The binder covered a largely nonpolar stretch of its target, a bacterial MPN domain-containing protein. The surface ran from a short helix and loop near the target's amino terminus across two helices further along the chain, with lysines and acidic residues around its edges.

The target sequence: MTRTNPIQQSFNFLQIAEVKLVYVTKVKPSERPSIKTSKEAQRILFQSWAPDNIEHVETCKMLLLSRSNKVLGITTVSQGGVSASLMDTKVIFQYALKANACGVIIAHNHPSGNDAPSESDLKITRKIKEAGEILDIQLLDHIILTPEQDVYTSLADEGHI

The starting design, a 63-residue minibinder: ETIVRFYENVVVSARELKALAREHGYKYVLLPGDDYSALVIKYVDEDGQPYIRVFKVRNDDDQ

Predicted starting complex, target first:
């Protein structure tokens, strides 16, 4: 006897509309870059950053990774401007879930050139890590970029992850 | 493979969702956001099929 799921039963009467966002890639799995180090991740992320933005505006991006640490994609989580949270947790995991990612690397830039993490950077990193543990989406690293390539901090390398 | 469903066109009560998840022993996590939060419920159905359901909830409904 097949039983209807209780969550689905509770919400059928609400006519909850489902929206399906399809992750699409034109790159064969064998052609995806593999990431083994924070330096590799940092370089991919830095190259994705608009040169004008990295010096002037805080932006958060993330790498979406397969179980074998191949890059499924890069997406912008937030782009700086007025007042919005830089690392919106729901946005991060909605993208990761939609991409069927097994891991994420988040990154944001400090236009000042100071790559030291703030206390709020550390707090949001813990929140993202904890949410990821429940969702089976590992936070592999949080990278702080500066306007200069190869000047960065990896929170994983520094022992914060 | 986990089946992921998004319910983005309606706002659902966070309190009601949490109560339902607790009643059935499902794991859940609140993902805070600026304009709204997402409440995510994770479970495995009778056939062993894992599901993740993502609901839109108001930031002020998260008690």
């Amino acid at each position: 006897m097949t039983r209807t799921n209780p969550i689905q039963q509770s919400f059928n009467f609400l006519q909850i509309a489902e929206v399906k966002l399809v992750y699409v890639t034109k790159v064969k799995p064998s052609e995806r870059p593999s990431i083994k180090t924070s330096k590799e991740a940092q370089r991919i992320l830095f190259q994705s950053w608009a040169p004008d933005n990295i010096e002037h505006v805080e932006t958060c991006k993330m790498l979406l990774l397969s179980r074998s640490n191949k890059v499924l994609g890069i997406t912008t989580v937030s782009q700086g401007g007025v007042s919005a949270s830089l690392m919106d947790t729901k946005v991060i995991f909605q993208y990761a879930l939609k991409a069927n990612a097994c891991g994420v690397i988040i990154a944001h830039n400090h236009p000042s050139g100071n790559d030291a993490p703030s206390e709020s950077d550390l707090k949001i990193t813990r929140k993202i890590k904890e949410a990821g543990e429940i969702l089976d989406i590992q936070l592999l690293d949080h990278i702080i970029l500066t306007p200069e390539q190869d000047v960065y901090t990896s929170l994983a390398d520094e022992g914060h992850i | 493979e986990t089946i992921v469903r998004f319910y983005e066109n309606v706002v659902v009560s966070a309190r009601e969702l949490k109560a339902l998840a607790r009643e059935h022993g499902y794991k859940y996590v609140l993902l805070p956001g600026d304009d709204y939060s997402a409440l995510v419920i994770k479970y495995v159905d009778e056939d062993g099929q894992p599901y993740i359901r993502v609901f839109k909830v108001r930031n002020d409904d998260d008690q």

All structures and outcomes here were predicted by computer, and none was checked by experiment. Each mutant was made from the best design so far and compared with it.

## Glycine in place of Asp34

After this substitution, predicted affinity for the target was lower. In a binder loop, Asp34 had hydrogen-bonded to the backbone of target Ser85, while its own backbone bonded to target Asp88. Glycine removed a negative charge near Asp88, but it also removed the side chain and probably made the loop floppier. The mutant could not be placed reliably on the target, and Asp34 stayed.

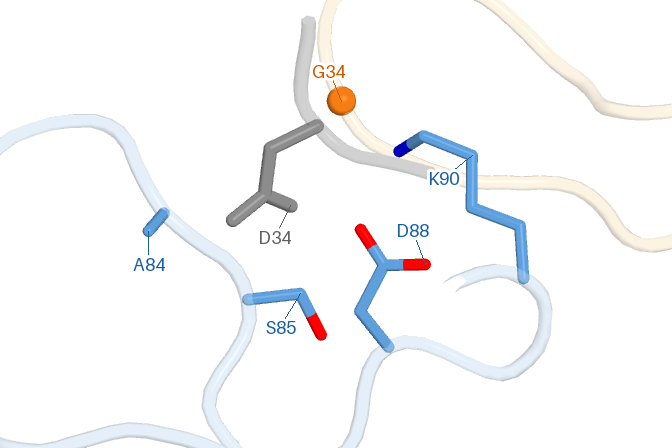
Glycine in place of Asp34 near target Ala84, Ser85, Asp88 and Lys90, with the old side chain in gray, the new residue in orange and the target's residues in blue. Each close-up shows one of several predicted models, with close polar atoms joined by dashes; only those that persist from model to model count as bonds in the text.

## Tyrosine in place of Val54

With tyrosine here, the binder's predicted hold on the target tightened. Valine, on the binder's fourth strand, had only grazed target Gln94 and Leu97. The longer tyrosine lay against Gln94 and hydrogen-bonded to the backbone of target Lys90. That reach apparently outweighed the contacts lost at binder Pro32 and Asp34, and Tyr54 was carried forward.

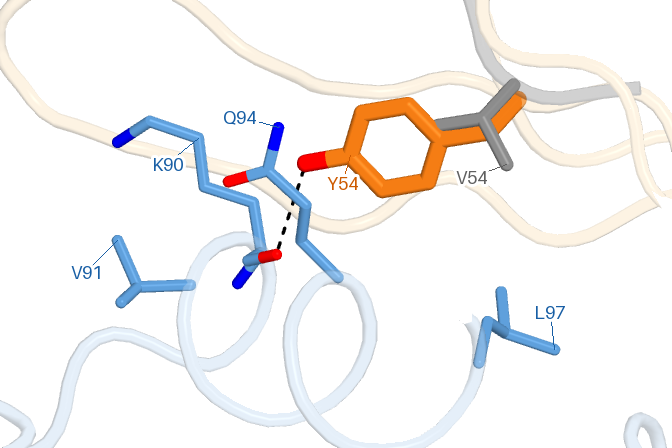
Tyrosine in place of Val54, beside target Lys90, Val91, Gln94 and Leu97.

## Isoleucine in place of Val10, aspartate in place of Val11

This pair produced much tighter predicted binding. In the loop after the binder's first strand, position 10 traded target Ile16 for Leu14, which binder Val12 now touched too. Position 11 had no lasting target contact before or after, and binder Glu8 lost its salt bridge to target Lys98. This mutant alone could not show which substitution mattered. Both were kept.

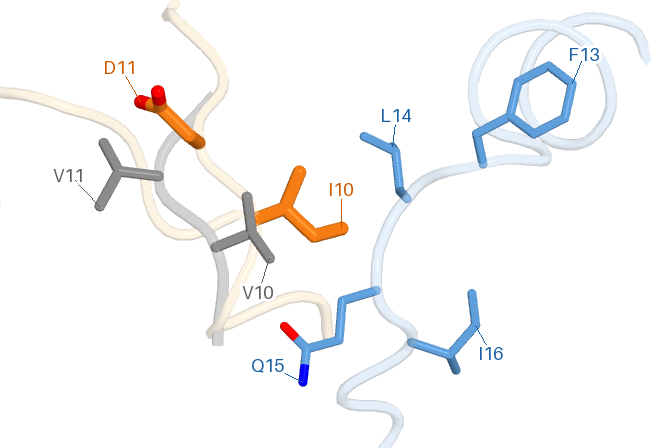
Isoleucine and aspartate in place of Val10 and Val11, with target Phe13, Leu14, Gln15 and Ile16.

## Valine in place of Asn9

Predicted binding deteriorated sharply against the best design so far. Asn9 had merely brushed target Ala17, yet the mutant had no dependable position on the target, so contacts do not explain the loss. Asparagine can adopt backbone angles that valine resists, and the binder's loop may have needed them. Asn9 remained.

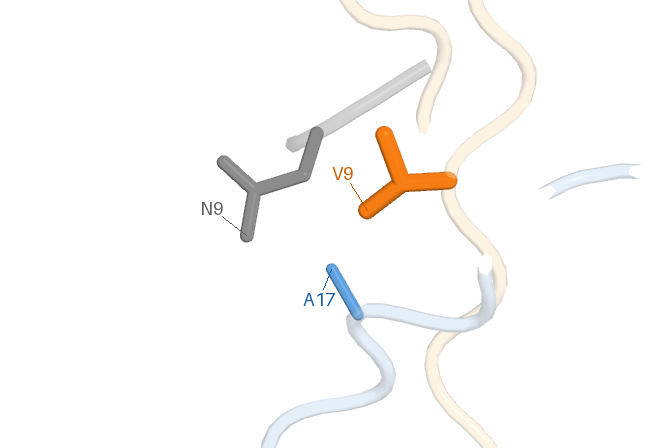
Valine in place of Asn9, laid onto the earlier design's pose near target Ala17.

## Valine in place of Ile10

Predicted affinity after this reversal was essentially unchanged. Isoleucine had rested on target Leu14, whereas valine made no consistent contact, so that packing seemed dispensable. Because the mutant still carried Asp11, it pointed to the aspartate as the source of the earlier gain, perhaps through an effect on the binder's loop. The best design so far kept Ile10.

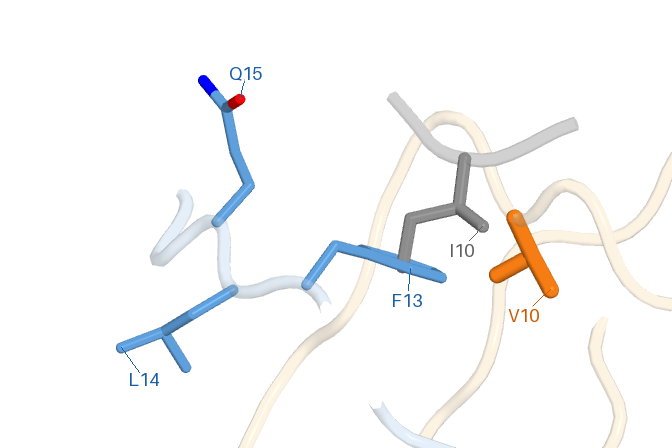
Valine in place of Ile10, with target Phe13, Leu14 and Gln15.

## Glutamine in place of Leu31

Once the binder acquired this glutamine, the complex was predicted to be far less stable. From the second strand, Leu31 had nestled against target Thr89, Lys90 and Phe93. Glutamine is similar in size but polar, and burying its amide there would probably cost hydrogen bonds to water without replacing them. No clear binding arrangement emerged, and leucine was retained.

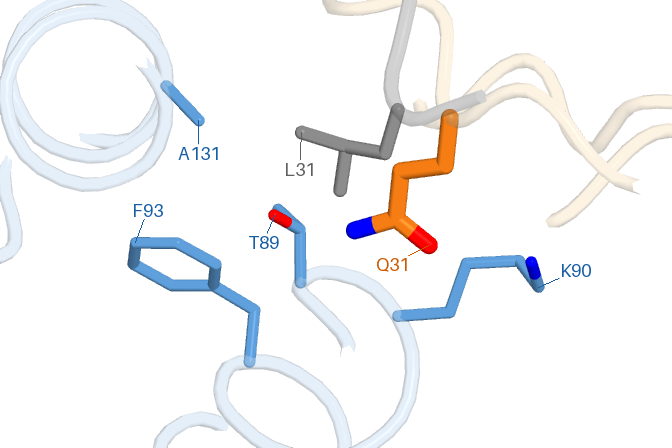
Glutamine in place of Leu31, among target Thr89, Lys90, Phe93 and Ala131.

## Phenylalanine in place of Leu20, aspartate in place of Gly33

After these substitutions, computed affinity was much lower. Leu20, in the binder's helix, had met target Ile7, Ser10 and Phe11, while the loop residue Gly33 had skimmed target Lys90. The mutant's placement was uncertain. The ring may have been too bulky, or the loop may have needed glycine's flexibility, but the effects could not be separated. Neither substitution was kept.

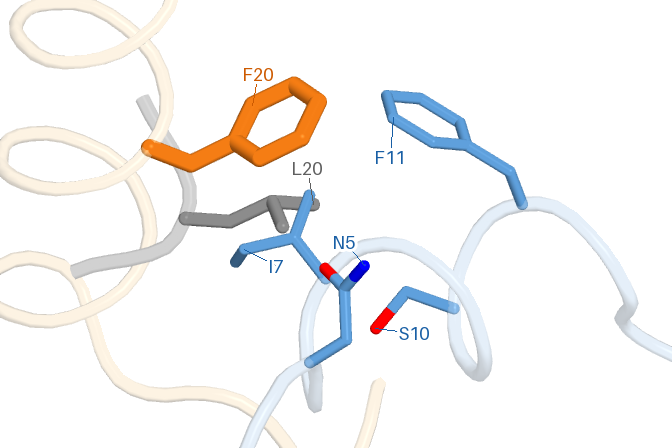
Phenylalanine in place of Leu20, with target Asn5, Ile7, Ser10 and Phe11.

## Lysine in place of Phe6

With lysine here, the modelled hold on the target loosened greatly. Phe6, on the binder's first strand, had lain across target Gln94, Leu97 and Lys98. Lysine offers no broad nonpolar face and would bring a positive charge near Lys98, which may be why the mutant found no settled position. Phe6 stayed.

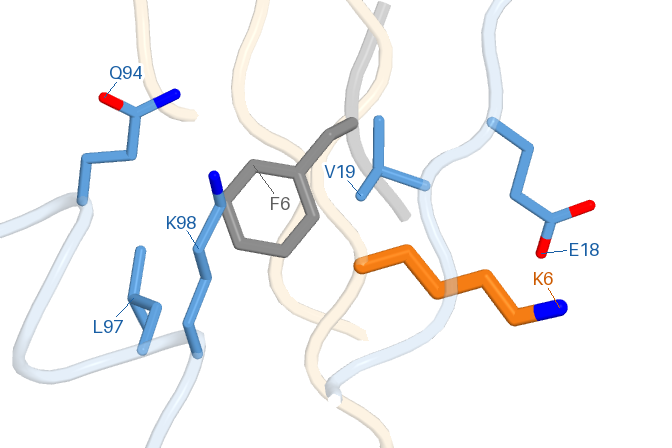
Lysine in place of Phe6, laid onto the earlier design's pose by target Glu18, Val19, Gln94, Leu97 and Lys98.

## Isoleucine in place of Tyr54

This substitution produced far weaker predicted binding. Tyrosine had bonded to the backbone of target Lys90 and leaned on target Gln94, whereas the mutant could not be confidently positioned. Like the original valine, isoleucine is short, branched and has no hydroxyl, so both comparisons suggested that the site rewarded tyrosine's length and polar tip. Tyr54 was retained.

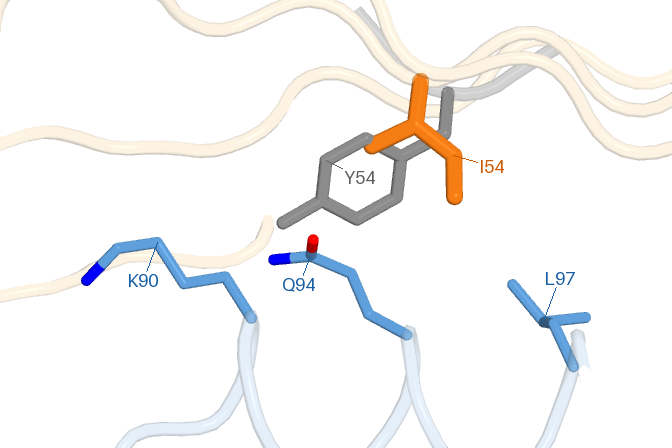
Isoleucine in place of Tyr54, beside target Lys90, Gln94 and Leu97.

## Leucine in place of Tyr28

Computed binding fell far below that of the best design so far. Tyr28 had made only glancing contact with target Ile134, too little to explain why the mutant lacked a reliable fit. The ring may instead have supported the binder's second strand, which also presented Val29 and Leu31 to the target. The substitution was dropped.

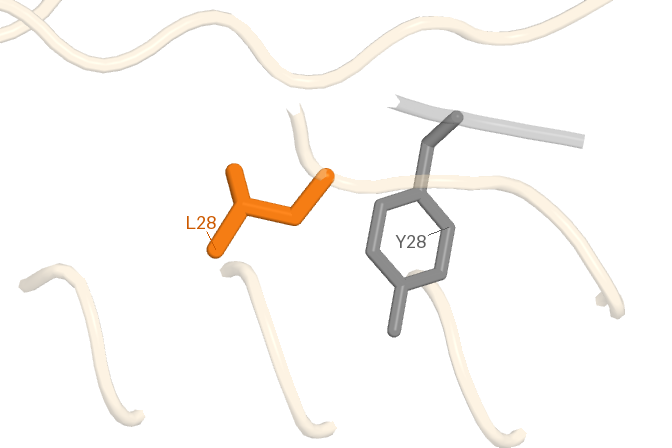
Leucine in place of Tyr28, laid onto the earlier design's pose, with no target residue close enough to draw.

## Valine in place of Leu20

Predicted affinity after this substitution was about the same. The smaller side chain still reached target Ile7, Ser10 and Phe11 from the binder's helix. Elsewhere, binder Glu16 and Arg53 picked up contacts with target Phe11 and Asn5, respectively, while binder Val12 left target Leu14. A modest aliphatic side chain seemed sufficient here, and with no gain, Leu20 stayed.

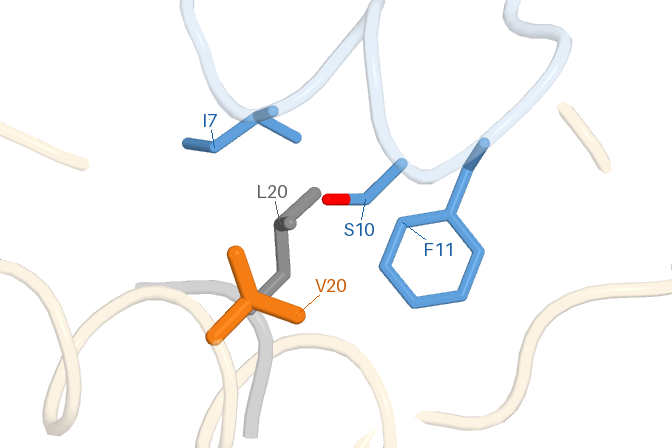
Valine in place of Leu20, with target Ile7, Ser10 and Phe11.

## Lysine in place of Arg53

Given this lysine, the complex was expected to be about as stable as before. Both residues are positively charged, and both only brushed target Gln8 from the binder's fourth strand. Binder Val12 and Leu20 lost some packing against the target at no evident cost. Arg53 remained.

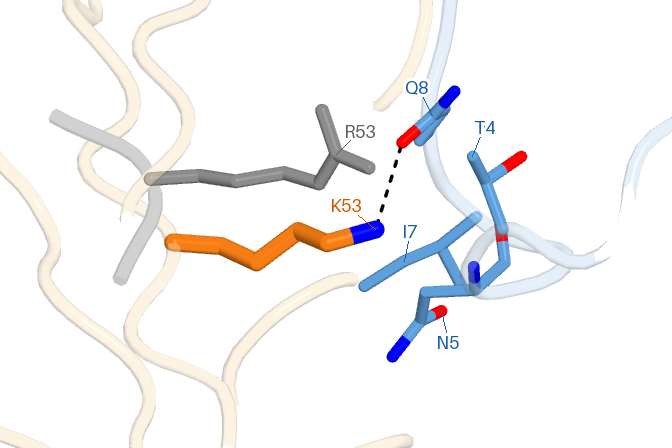
Lysine in place of Arg53, near target Thr4, Asn5, Ile7 and Gln8.

## Leucine in place of Tyr43

After this substitution, predicted affinity was far lower. Tyr43, on the binder's third strand, had pressed against target Ile7, whereas leucine scarcely reached either Ile7 or target Asn5. Being nonpolar was apparently not enough, and the position probably needed the longer, flatter side chain. Tyrosine was kept.

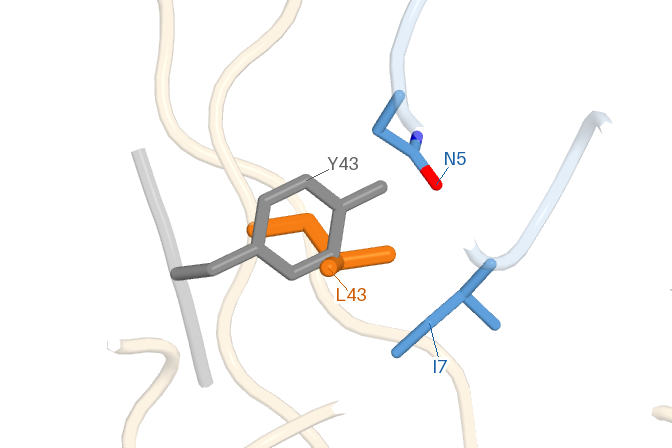
Leucine in place of Tyr43, near target Asn5 and Ile7.

## Arginine in place of Pro32

With arginine in this binder loop, the predicted hold tightened. Like proline, it made only slight contact with target Asp88 and Thr89. Binder Arg5 even lost its salt bridge to target Glu18, and binder Val12 and Leu20 lost some packing, so contacts did not account for the gain. A positive charge may have eased repulsion between the acidic loop and target Asp88. Arg32 was carried forward.

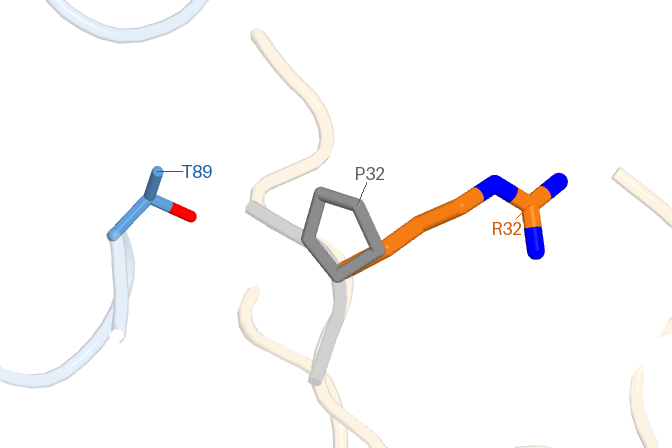
Arginine in place of Pro32, beside target Thr89.

## Glutamine in place of Tyr26, phenylalanine in place of Asp34

Modelled binding deteriorated relative to the best design so far. Both positions lay in binder loops. Glutamine still touched target Ile7, as tyrosine had, and phenylalanine settled against target Ser85, which aspartate by now only grazed. Binder Tyr7 and Lys42 also gained contacts, so extra packing was no guide to the outcome. Neither substitution could be blamed alone, and both were dropped.

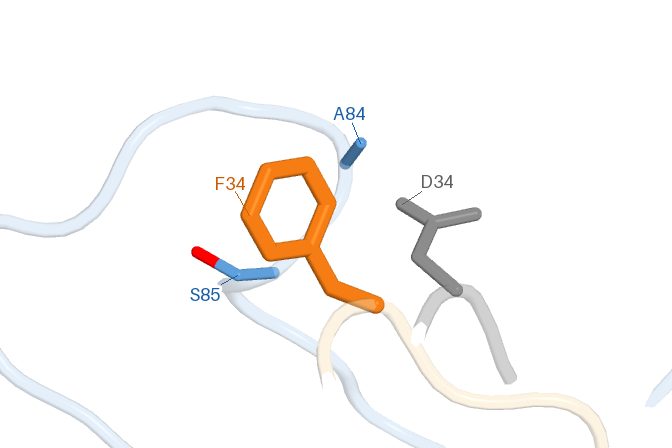
Phenylalanine in place of Asp34, near target Ala84 and Ser85.

## Tyrosine in place of Ile52

Once the binder's fourth strand acquired this tyrosine, the complex was predicted to be less stable. Tyrosine kept isoleucine's contact with target Leu97, reached target Leu135, and hydrogen-bonded to that residue's backbone and to target Asp136. However, binder Phe6 lost target Leu97, binder Phe55 lost target Phe11, and binder Lys42 lost its bond to the backbone of target Ile134. The larger ring probably won its contacts by disturbing others, and Ile52 stayed.

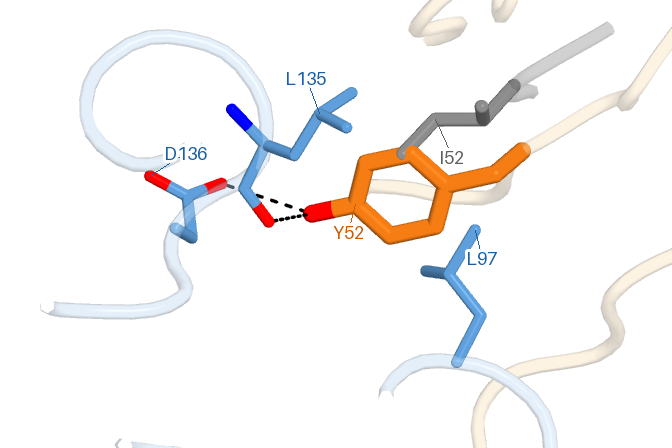
Tyrosine in place of Ile52, with target Leu97, Leu135 and Asp136.

## What the predictions favored

The best design overall was the Arg32 mutant, which also carried Ile10, Asp11 and Tyr54. It was predicted to bind far better than the starting design.

Its sequence: ETIVRFYENIDVSARELKALAREHGYKYVLLRGDDYSALVIKYVDEDGQPYIRYFKVRNDDDQ

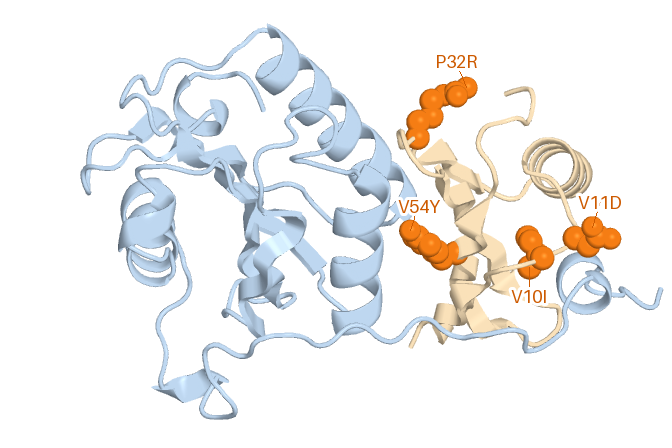
The whole final complex, with the target in pale blue, the binder in pale orange and the side chains that differ from the start as orange spheres.

The predictions favored a binder whose strands laid nonpolar side chains on the target's helices: an aromatic Phe6 over target Leu97 and Lys98, an aliphatic Leu31 against target Phe93, and a compact Ile52 on Leu97. They also favored tyrosines at binder positions 54 and 43, long enough to reach the backbone of target Lys90 and the region around target Asn5. Binder Val29 and Val40 covered target Leu135, and binder Asp35 and Lys42 formed salt bridges with target Lys90 and Asp136, though these positions were never varied.

Binder residues with little direct contact mattered too, with Asn9, Tyr28, Arg32 and apparently Asp11 preferred. Conservative swaps were tolerated at positions 10, 20 and 53. The predictions argued against polar or charged replacements for Phe6 and Leu31, shorter aliphatic residues in place of Tyr28, Tyr43 or Tyr54, valine at position 9, glycine at 34, and a bulky ring at 52, even one that added hydrogen bonds.